# Side-chain edits in a nanobody against a *Leptospira interrogans* SBBP repeat-containing protein

Target, the SBBP repeat-containing protein or possibly one domain of it: LDQALSGTQDLFVTKYDTGGNKQWTRLLGVAGQITQANGIASDSSGNTYLTGRTSGSLDGQALSGTQDLFVTKYDSGGNKQWTRLLGIAGVSTTAYGITSDSLGDLYSTGITSGNLDGQILTGTQDLFVLKYR

Starting nanobody, numbered sequentially along the chain: QVQLQESGGGLVQAGGSLRLSCAASGNTSGILVMGWYRQAPGKERELVAGIFIGGNTLYADSVKGRFTISRDNAKNTVYLQMNSLKPEDTAVYYCAVLSKGSGYRITANGYWGQGTQVTVSS

This is the structural model for those sequences.
């Protein structure tokens, strides 16, 4: 499922219940910058997780690379809980997928062209998985 | 453990097409990303295409518009359709996956197939 809003400064997140009724809508972005969502997941508590890339200091989180991956959590009422960025100086890091499991662990997947969390990159680009809890 | 078996390689003339297949078996339920890498003689192994949890795909610039990665979840199989092949696409092509708990990076922590040779003649 791809819900990215390519070519805009902000993205929208809209939650619907099982009957298709809109529950809430939220904007996410950084003025003058690109924020693109590539993946979305929910957990059994109704939390919503977005992942993708940003070229700015999303939610005040420091940008490390030219573009960093992000993960943003909303609770079931649409209240933003946290945003985390991960990046590497001078390069772009992007997440393209996100999922949660029954243990409550959250995984993002994507591509990077630099050393990620101390892992040495072999080649120009590599696929990755990151785990969050 | 995940086992991967590639097939579909071979010799083809420039401009031709091949379809690579990679069948996964074993503990496949934890797979989060699958990809194709290639290694030409004297070159480092490089990413060709990836398919992520959720269905998004990504391609190396050198193959965009010519190659398509896809997945058949019922068969636990990933495919690489290679069209408009060029001599510079000649390489051993490897399928790889990364699963929950196996680590961060496919190249360091992934499960790999044995590779299938693709040779494109001019």
């Amino acid at each position: 499922l791809d819900q990215a809003l390519s070519g805009t400064q902000d993205l929208f997140v809209t939650k619907y219940d099982t009957g298709g009724n809109k529950q809430w809508t939220r904007l996410l972005g950084v003025a003058g910058q690109i924020t693109q969502a590539n993946g979305i997941a929910s957990d059994s508590s109704g939390n919503t997780y977005l992942t993708g890339r940003t070229s700015g200091s999303l939610d005040g989180q420091a940008l490390s690379g030219t573009q960093d991956l992000f993960v943003t959590k909303y609770d079931s009422g649409g209240n933003k809980q946290w945003t985390r960025l991960l990046g590497i100086a001078g390069v772009s890091t992007t997440a393209y997928g996100i999922t949660s499991d029954s243990l409550g662990d959250l995984y993002s997947t994507g591509i990077t062209s630099g050393n990620l969390d101390g892992q040495i990159l072999t080649g120009t680009q590599d696929l990755f998985v990151l785990k969050y809890r | 453990q995940v086992q991967l078996q590639e097939s579909g390689g071979g010799l083809v003339q420039a401009g031709g097409s091949l379809r690579l297949s990679c069948a996964a078996s074993g503990n496949t339920s934890g797979i989060l990303v699958m990809g194709w890498y290639r290694q030409a003689p004297g070159k480092e192994r490089e990413l060709v295409a990836g398919i992520f949890i959720g269905g998004n795909t990504l391609y190396a610039d050198s193959v965009k518009g010519r190659f398509t990665i896809s997945r058949d979840n019922a068969k636990n199989t990933v495919y690489l359709q290679m069209n408009s092949l060029k001599p510079e696409d000649t390489a051993v092509y490897y399928c790889a996956v990364l699963s929950k708990g196996s680590g961060y990076r496919i190249t360091a922590n992934g499960y790999w197939g044995q590779g299938t040779q693709v040779t494109v003649s001019s």

All structures were computed, and changes in binding reflect how a model rated each predicted interface, with nothing measured.

## 1. L58F

The CDR2 edit L58F gave a predicted gain and was carried forward. The binder's Leu58 had rested against target Tyr96 and Ile111, whereas the larger phenylalanine reached Ile111 and Gln125. Target Ile111 also exchanged the binder's Leu47 for Phe52 as a partner. An aromatic ring can cover such an aliphatic surface, but this reshuffling of contacts did not clearly explain the gain.

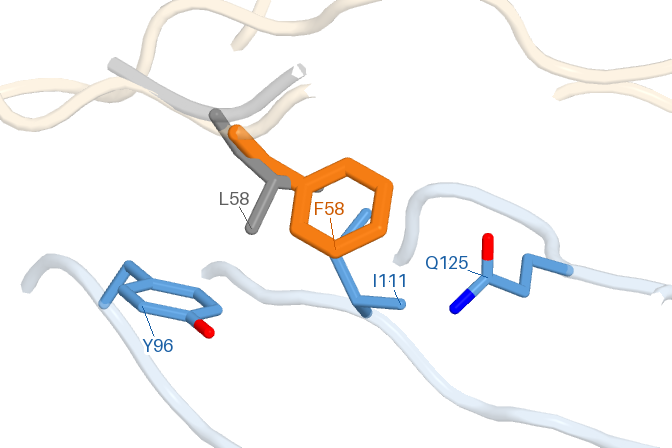
L58F with target Tyr96, Ile111 and Gln125, showing the old side chain in gray, the new one in orange and target residues in blue. These views use one predicted model apiece and draw its polar contacts as dashes; the text counts only contacts that most of the models share.

## 2. F52G and R105N

Combining F52G in CDR2 with R105N in CDR3 caused a large predicted loss, and both were discarded. The binder's Phe52 had spread across target Tyr96, Thr109, Gly110, Ile111 and Leu127; glycine only grazed Thr109. Arg105 had lain against target Asp126, while asparagine hydrogen-bonded to it and touched Leu121. Uncovering the largely nonpolar patch seemed the likelier cause, although the edits were not separated.

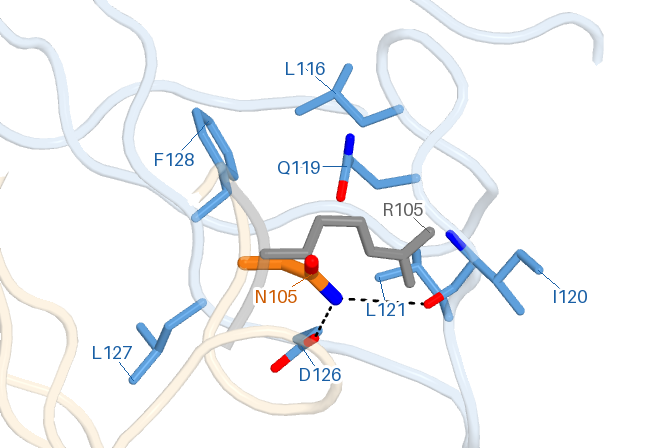
R105N with nearby target residues, including Leu121 and Asp126.

## 3. G54T and L98K

With G54T in CDR2 and L98K in CDR3, predicted affinity was about unchanged, and neither was kept. Threonine gave a previously unengaged position a hydrogen bond to the backbone of target Tyr96 and contact with Gly97. The binder's Leu98 had met target Phe128 and Val129, but lysine met Leu127 instead. The pose also shifted, so gains and losses may have offset each other.

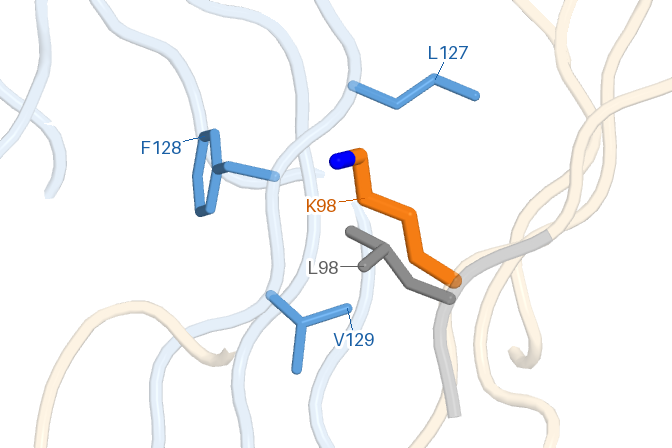
L98K with target Leu127, Phe128 and Val129.

## 4. G35R and Y104R

The variant carrying G35R in CDR1 and Y104R in CDR3 ranked far lower and was dropped. The binder adopted a different pose, in which Arg35 pressed against target Leu127, a residue glycine had scarcely reached. Position 104 lost its backbone hydrogen bond to target Val129 and only skimmed Gln119 and Lys131. A bulky cation may have been hard to fit beside Leu127, but either edit could have contributed.

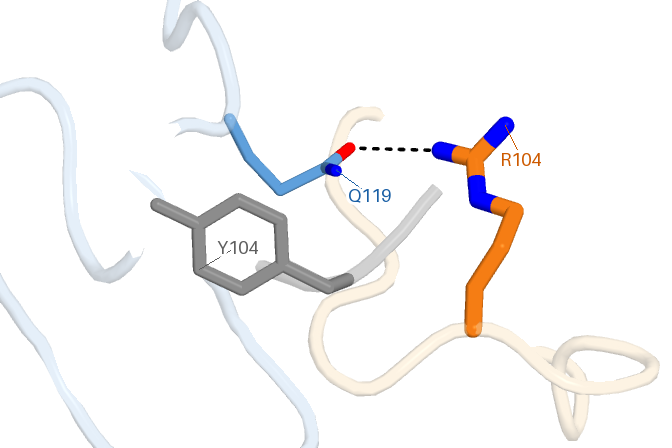
Y104R near target Gln119, with the old binder laid onto the new pose.

## 5. F52L and N56D

The calculation strongly disfavored F52L with N56D, both in CDR2, and they were set aside. Leu52 retained target Tyr96, Thr109 and Leu127 but no longer reached Gly110 or Ile111. The binder's Asn56 had hydrogen-bonded to the backbone of target Asn38 and Tyr96, which aspartate hardly approached. Unlike an amide, a carboxylate cannot donate hydrogen bonds, so lost bonding and reduced coverage may both have mattered.

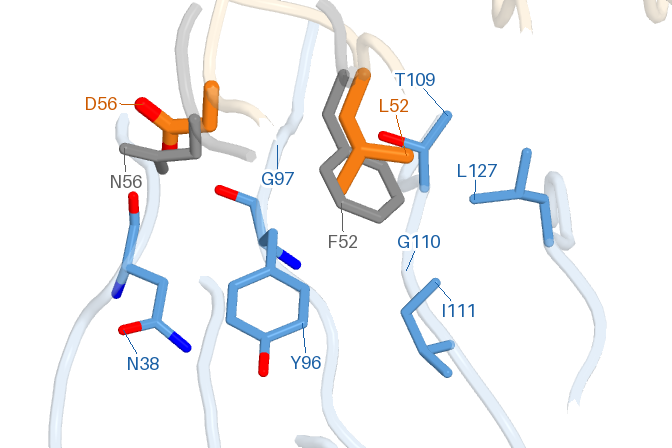
F52L and N56D with target residues including Asn38, Tyr96, Thr109, Ile111 and Leu127.

## 6. I53L and F58I

I53L and F58I together scored below the best design so far and were not retained. At binder position 53, leucine kept contact with target Thr99 but lost Gly97. Ile58 met target Tyr96, Ile111 and Leu127 while giving up Gln125, and the binder's Phe52 lost Ile111. Both replacements were hydrophobic, which suggested that shape mattered at one or both sites.

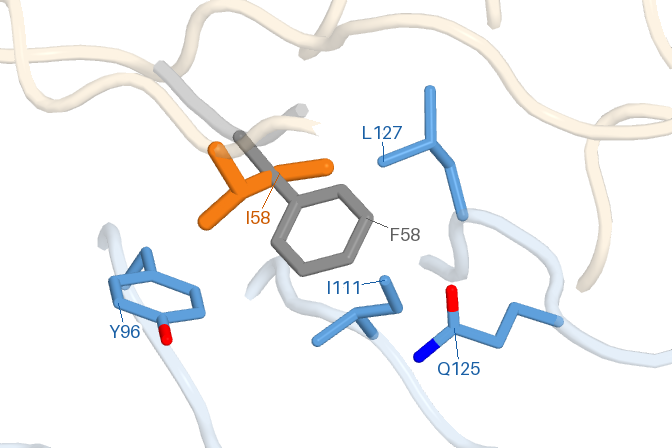
F58I with target Tyr96, Ile111, Gln125 and Leu127.

## 7. L32V and I53S

Predicted affinity was lower with L32V in CDR1 and I53S in CDR2, so neither went forward. The binder's Leu32 had lain against target Tyr107 and Val129, whereas the shorter valine just brushed Val129. Serine lost the hold of Ile53 on target Gly97 and Thr99, and the pose changed. Shrinking both side chains probably removed nonpolar contact that had helped to seat the binder.

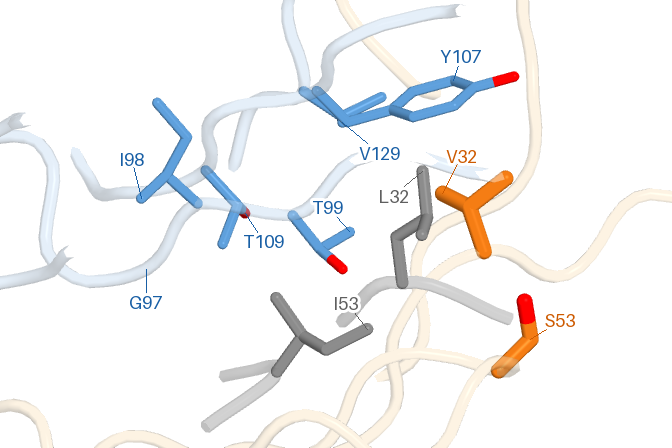
L32V and I53S with target Gly97, Ile98, Thr99, Tyr107, Thr109 and Val129.

## 8. Y104M

Y104M scored level with the best design so far, and tyrosine stayed. Methionine preserved the backbone hydrogen bond to target Val129 and settled against Leu116, Asp117 and Leu130, while the binder's Asn56 lost side-chain packing with target Tyr96. A flexible hydrophobic residue apparently served as well as a ring, perhaps because the main chain supplied the hydrogen bond.

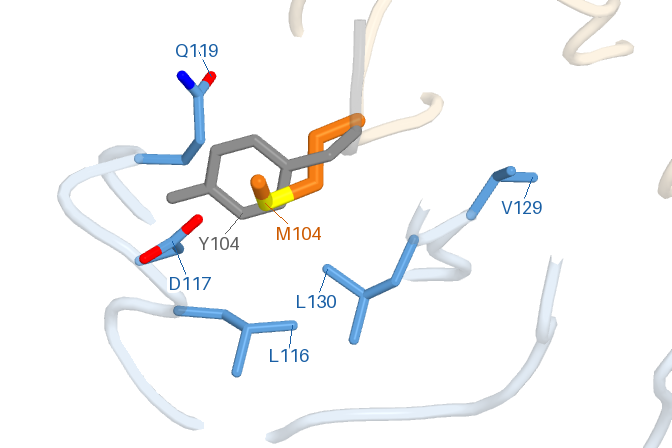
Y104M with target Leu116, Asp117, Gln119, Val129 and Leu130.

## 9. F52V

On its own, F52V produced a predicted loss and was rejected. Valine reached target Tyr96 and Thr109 but fell short of Gly110, Ile111 and Leu127. This isolated edit supported the inference that the breadth of the phenylalanine ring mattered, and that hydrophobic character alone was insufficient.

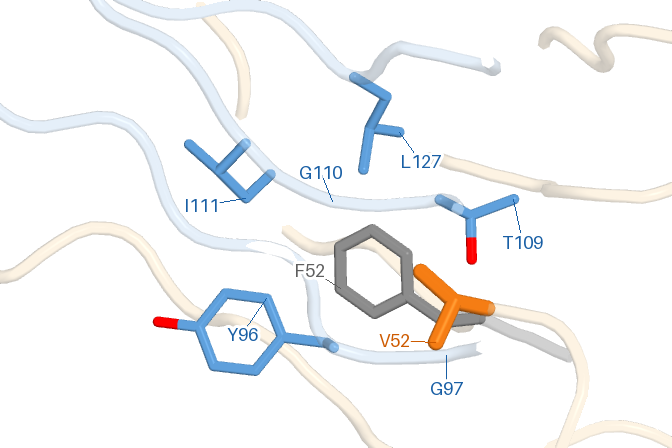
F52V with target Tyr96, Gly97, Thr109, Gly110, Ile111 and Leu127.

## 10. K100G

The calculation was essentially indifferent to K100G in CDR3, which was not adopted. The binder's Lys100 had formed a salt bridge with target Asp101 and leaned on Tyr107; glycine made only glancing contact with Tyr107 and Val129. The salt bridge therefore seemed to contribute little, as is common when water competes for the charges.

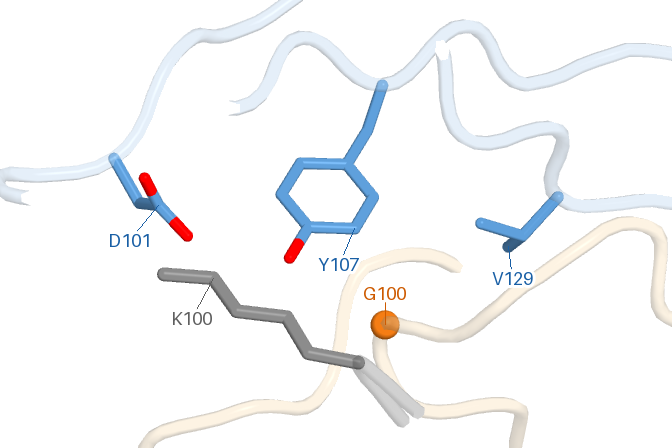
K100G with target Asp101, Tyr107 and Val129.

## 11. F52A

F52A ranked lower, and phenylalanine was retained. Of the target patch covered by the ring, alanine touched only Tyr96. The binder's Leu47 and Phe58 picked up target Ile111 and Leu127, respectively, but these contacts apparently did not compensate for the missing ring.

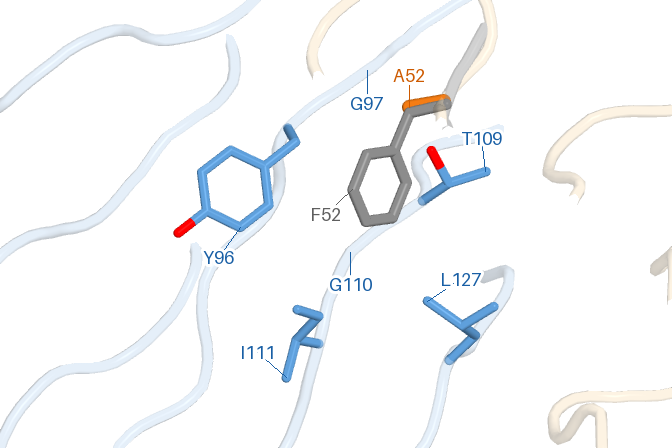
F52A with target Tyr96, Gly97, Thr109, Gly110, Ile111 and Leu127.

## 12. K100A and G103R

The CDR3 pair K100A and G103R was favored by the calculation, and both were carried forward. Ala100 gave up the salt bridge to target Asp101 but still met Tyr107. Gly103 had been only marginally near target Val129, whereas Arg103 formed a backbone hydrogen bond with Lys131.

The rest of the loop changed partners too. The binder's Tyr104 and Ile106 lost their backbone bonds to target Val129 and Leu127, respectively, and Tyr104 gained one to Gln119. Replacing a flexible glycine may have encouraged this arrangement, but neither edit was tested alone.

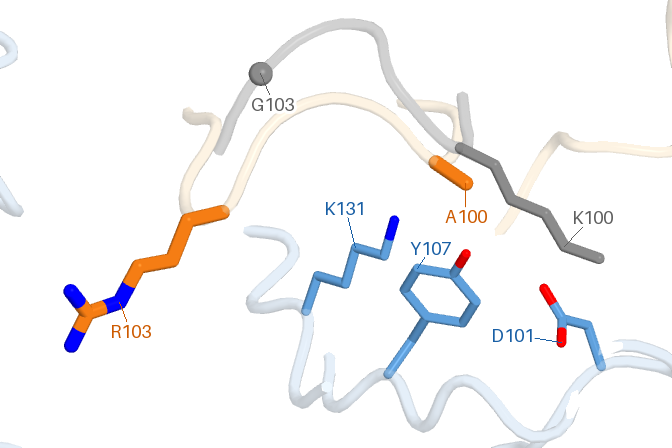
K100A and G103R with target Asp101, Tyr107 and Lys131.

## 13. I106L

Predicted affinity was higher with I106L, which joined the best design so far. Like isoleucine, leucine nestled against target Leu116, Gln119 and Phe128 and kept a backbone hydrogen bond to Gln119, but it traded Ile120 for Leu121. The binder also gained hydrogen bonds from Arg45 to target Gly123, through their backbones, and from Thr107 to target Asp126, while its Trp112 reached target Thr122. Branching farther from the backbone may have let leucine fit this hydrophobic site more closely.

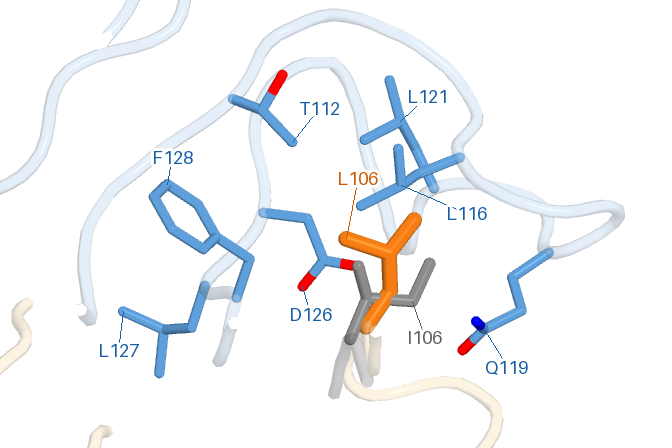
I106L with target residues including Leu116, Gln119, Leu121 and Phe128.

## 14. F58L

The reversion F58L brought no appreciable predicted change, and phenylalanine remained. Leucine kept target Ile111 and exchanged Gln125 for Tyr96, restoring the starting contacts. The earlier advantage of the ring thus seemed to depend on the rest of the design, for reasons the contacts did not reveal.

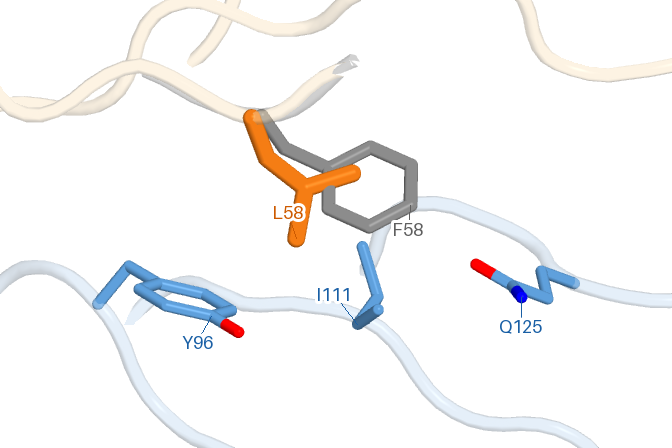
F58L with target Tyr96, Ile111 and Gln125.

## 15. G35R

G35R alone scored far below the best design so far and was discarded. The binder's Gly35 had sat just within reach of target Leu127, and with arginine the model could not place the binder reliably. No new contacts could be interpreted, but crowding by a long, charged side chain was a plausible cause, consistent with variant 4.

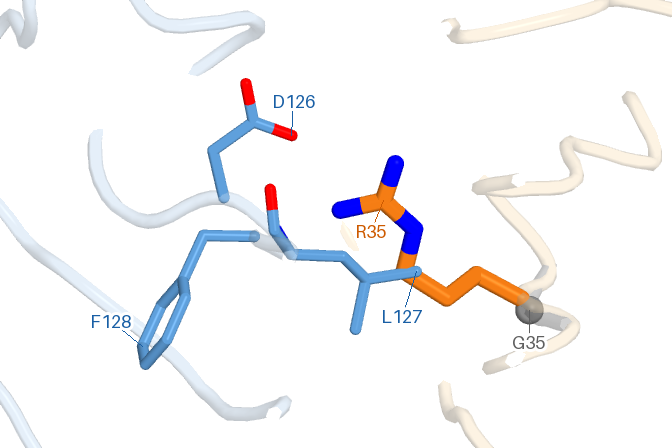
G35R near target Asp126, Leu127 and Phe128, with the variant laid onto the earlier design's pose.

## The final design and the target's preferences

The best design overall was variant 13, carrying L58F, K100A, G103R and I106L. It ranked far higher than the starting nanobody, and its interface was predicted with confidence.

Final sequence: QVQLQESGGGLVQAGGSLRLSCAASGNTSGILVMGWYRQAPGKERELVAGIFIGGNTFYADSVKGRFTISRDNAKNTVYLQMNSLKPEDTAVYYCAVLSAGSRYRLTANGYWGQGTQVTVSS

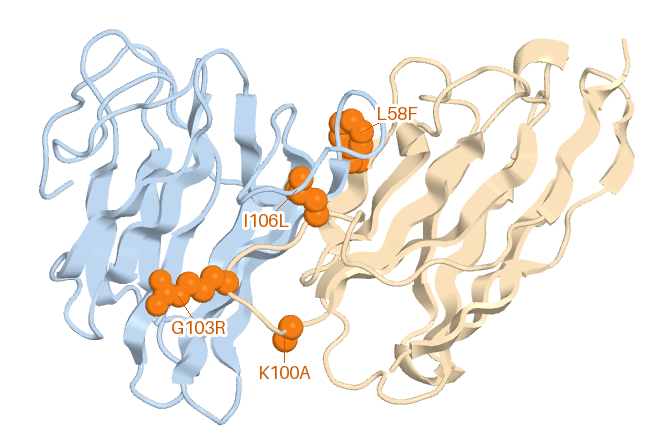
The final complex, with the target in pale blue, the binder in pale orange and side chains that differ from the start as orange spheres.

The predictions favored broad nonpolar coverage of the target's strands, above all by binder Phe52 across Tyr96, Thr109, Ile111 and Leu127. Paired edits suggested, less firmly, keeping the binder's hydrophobic Leu32 and Ile53 and the amide of Asn56. Binder position 58 accepted phenylalanine or leucine beside target Ile111.

In CDR3, the calculation preferred leucine at 106, against target Leu116, Leu121 and Phe128. It also favored Ala100 with Arg103, in a loop that ended with backbone bonds to target Gln119, Val129 and Lys131. Methionine could replace Tyr104 in the earlier loop arrangement, and the salt bridge from Lys100 was dispensable. The binder's Tyr37 and Thr107 supplied hydrogen bonds to target Asp126, although neither was varied.

The changes to avoid, according to the predictions, were shrinking Phe52 and replacing Gly35 with arginine, both close to target Leu127.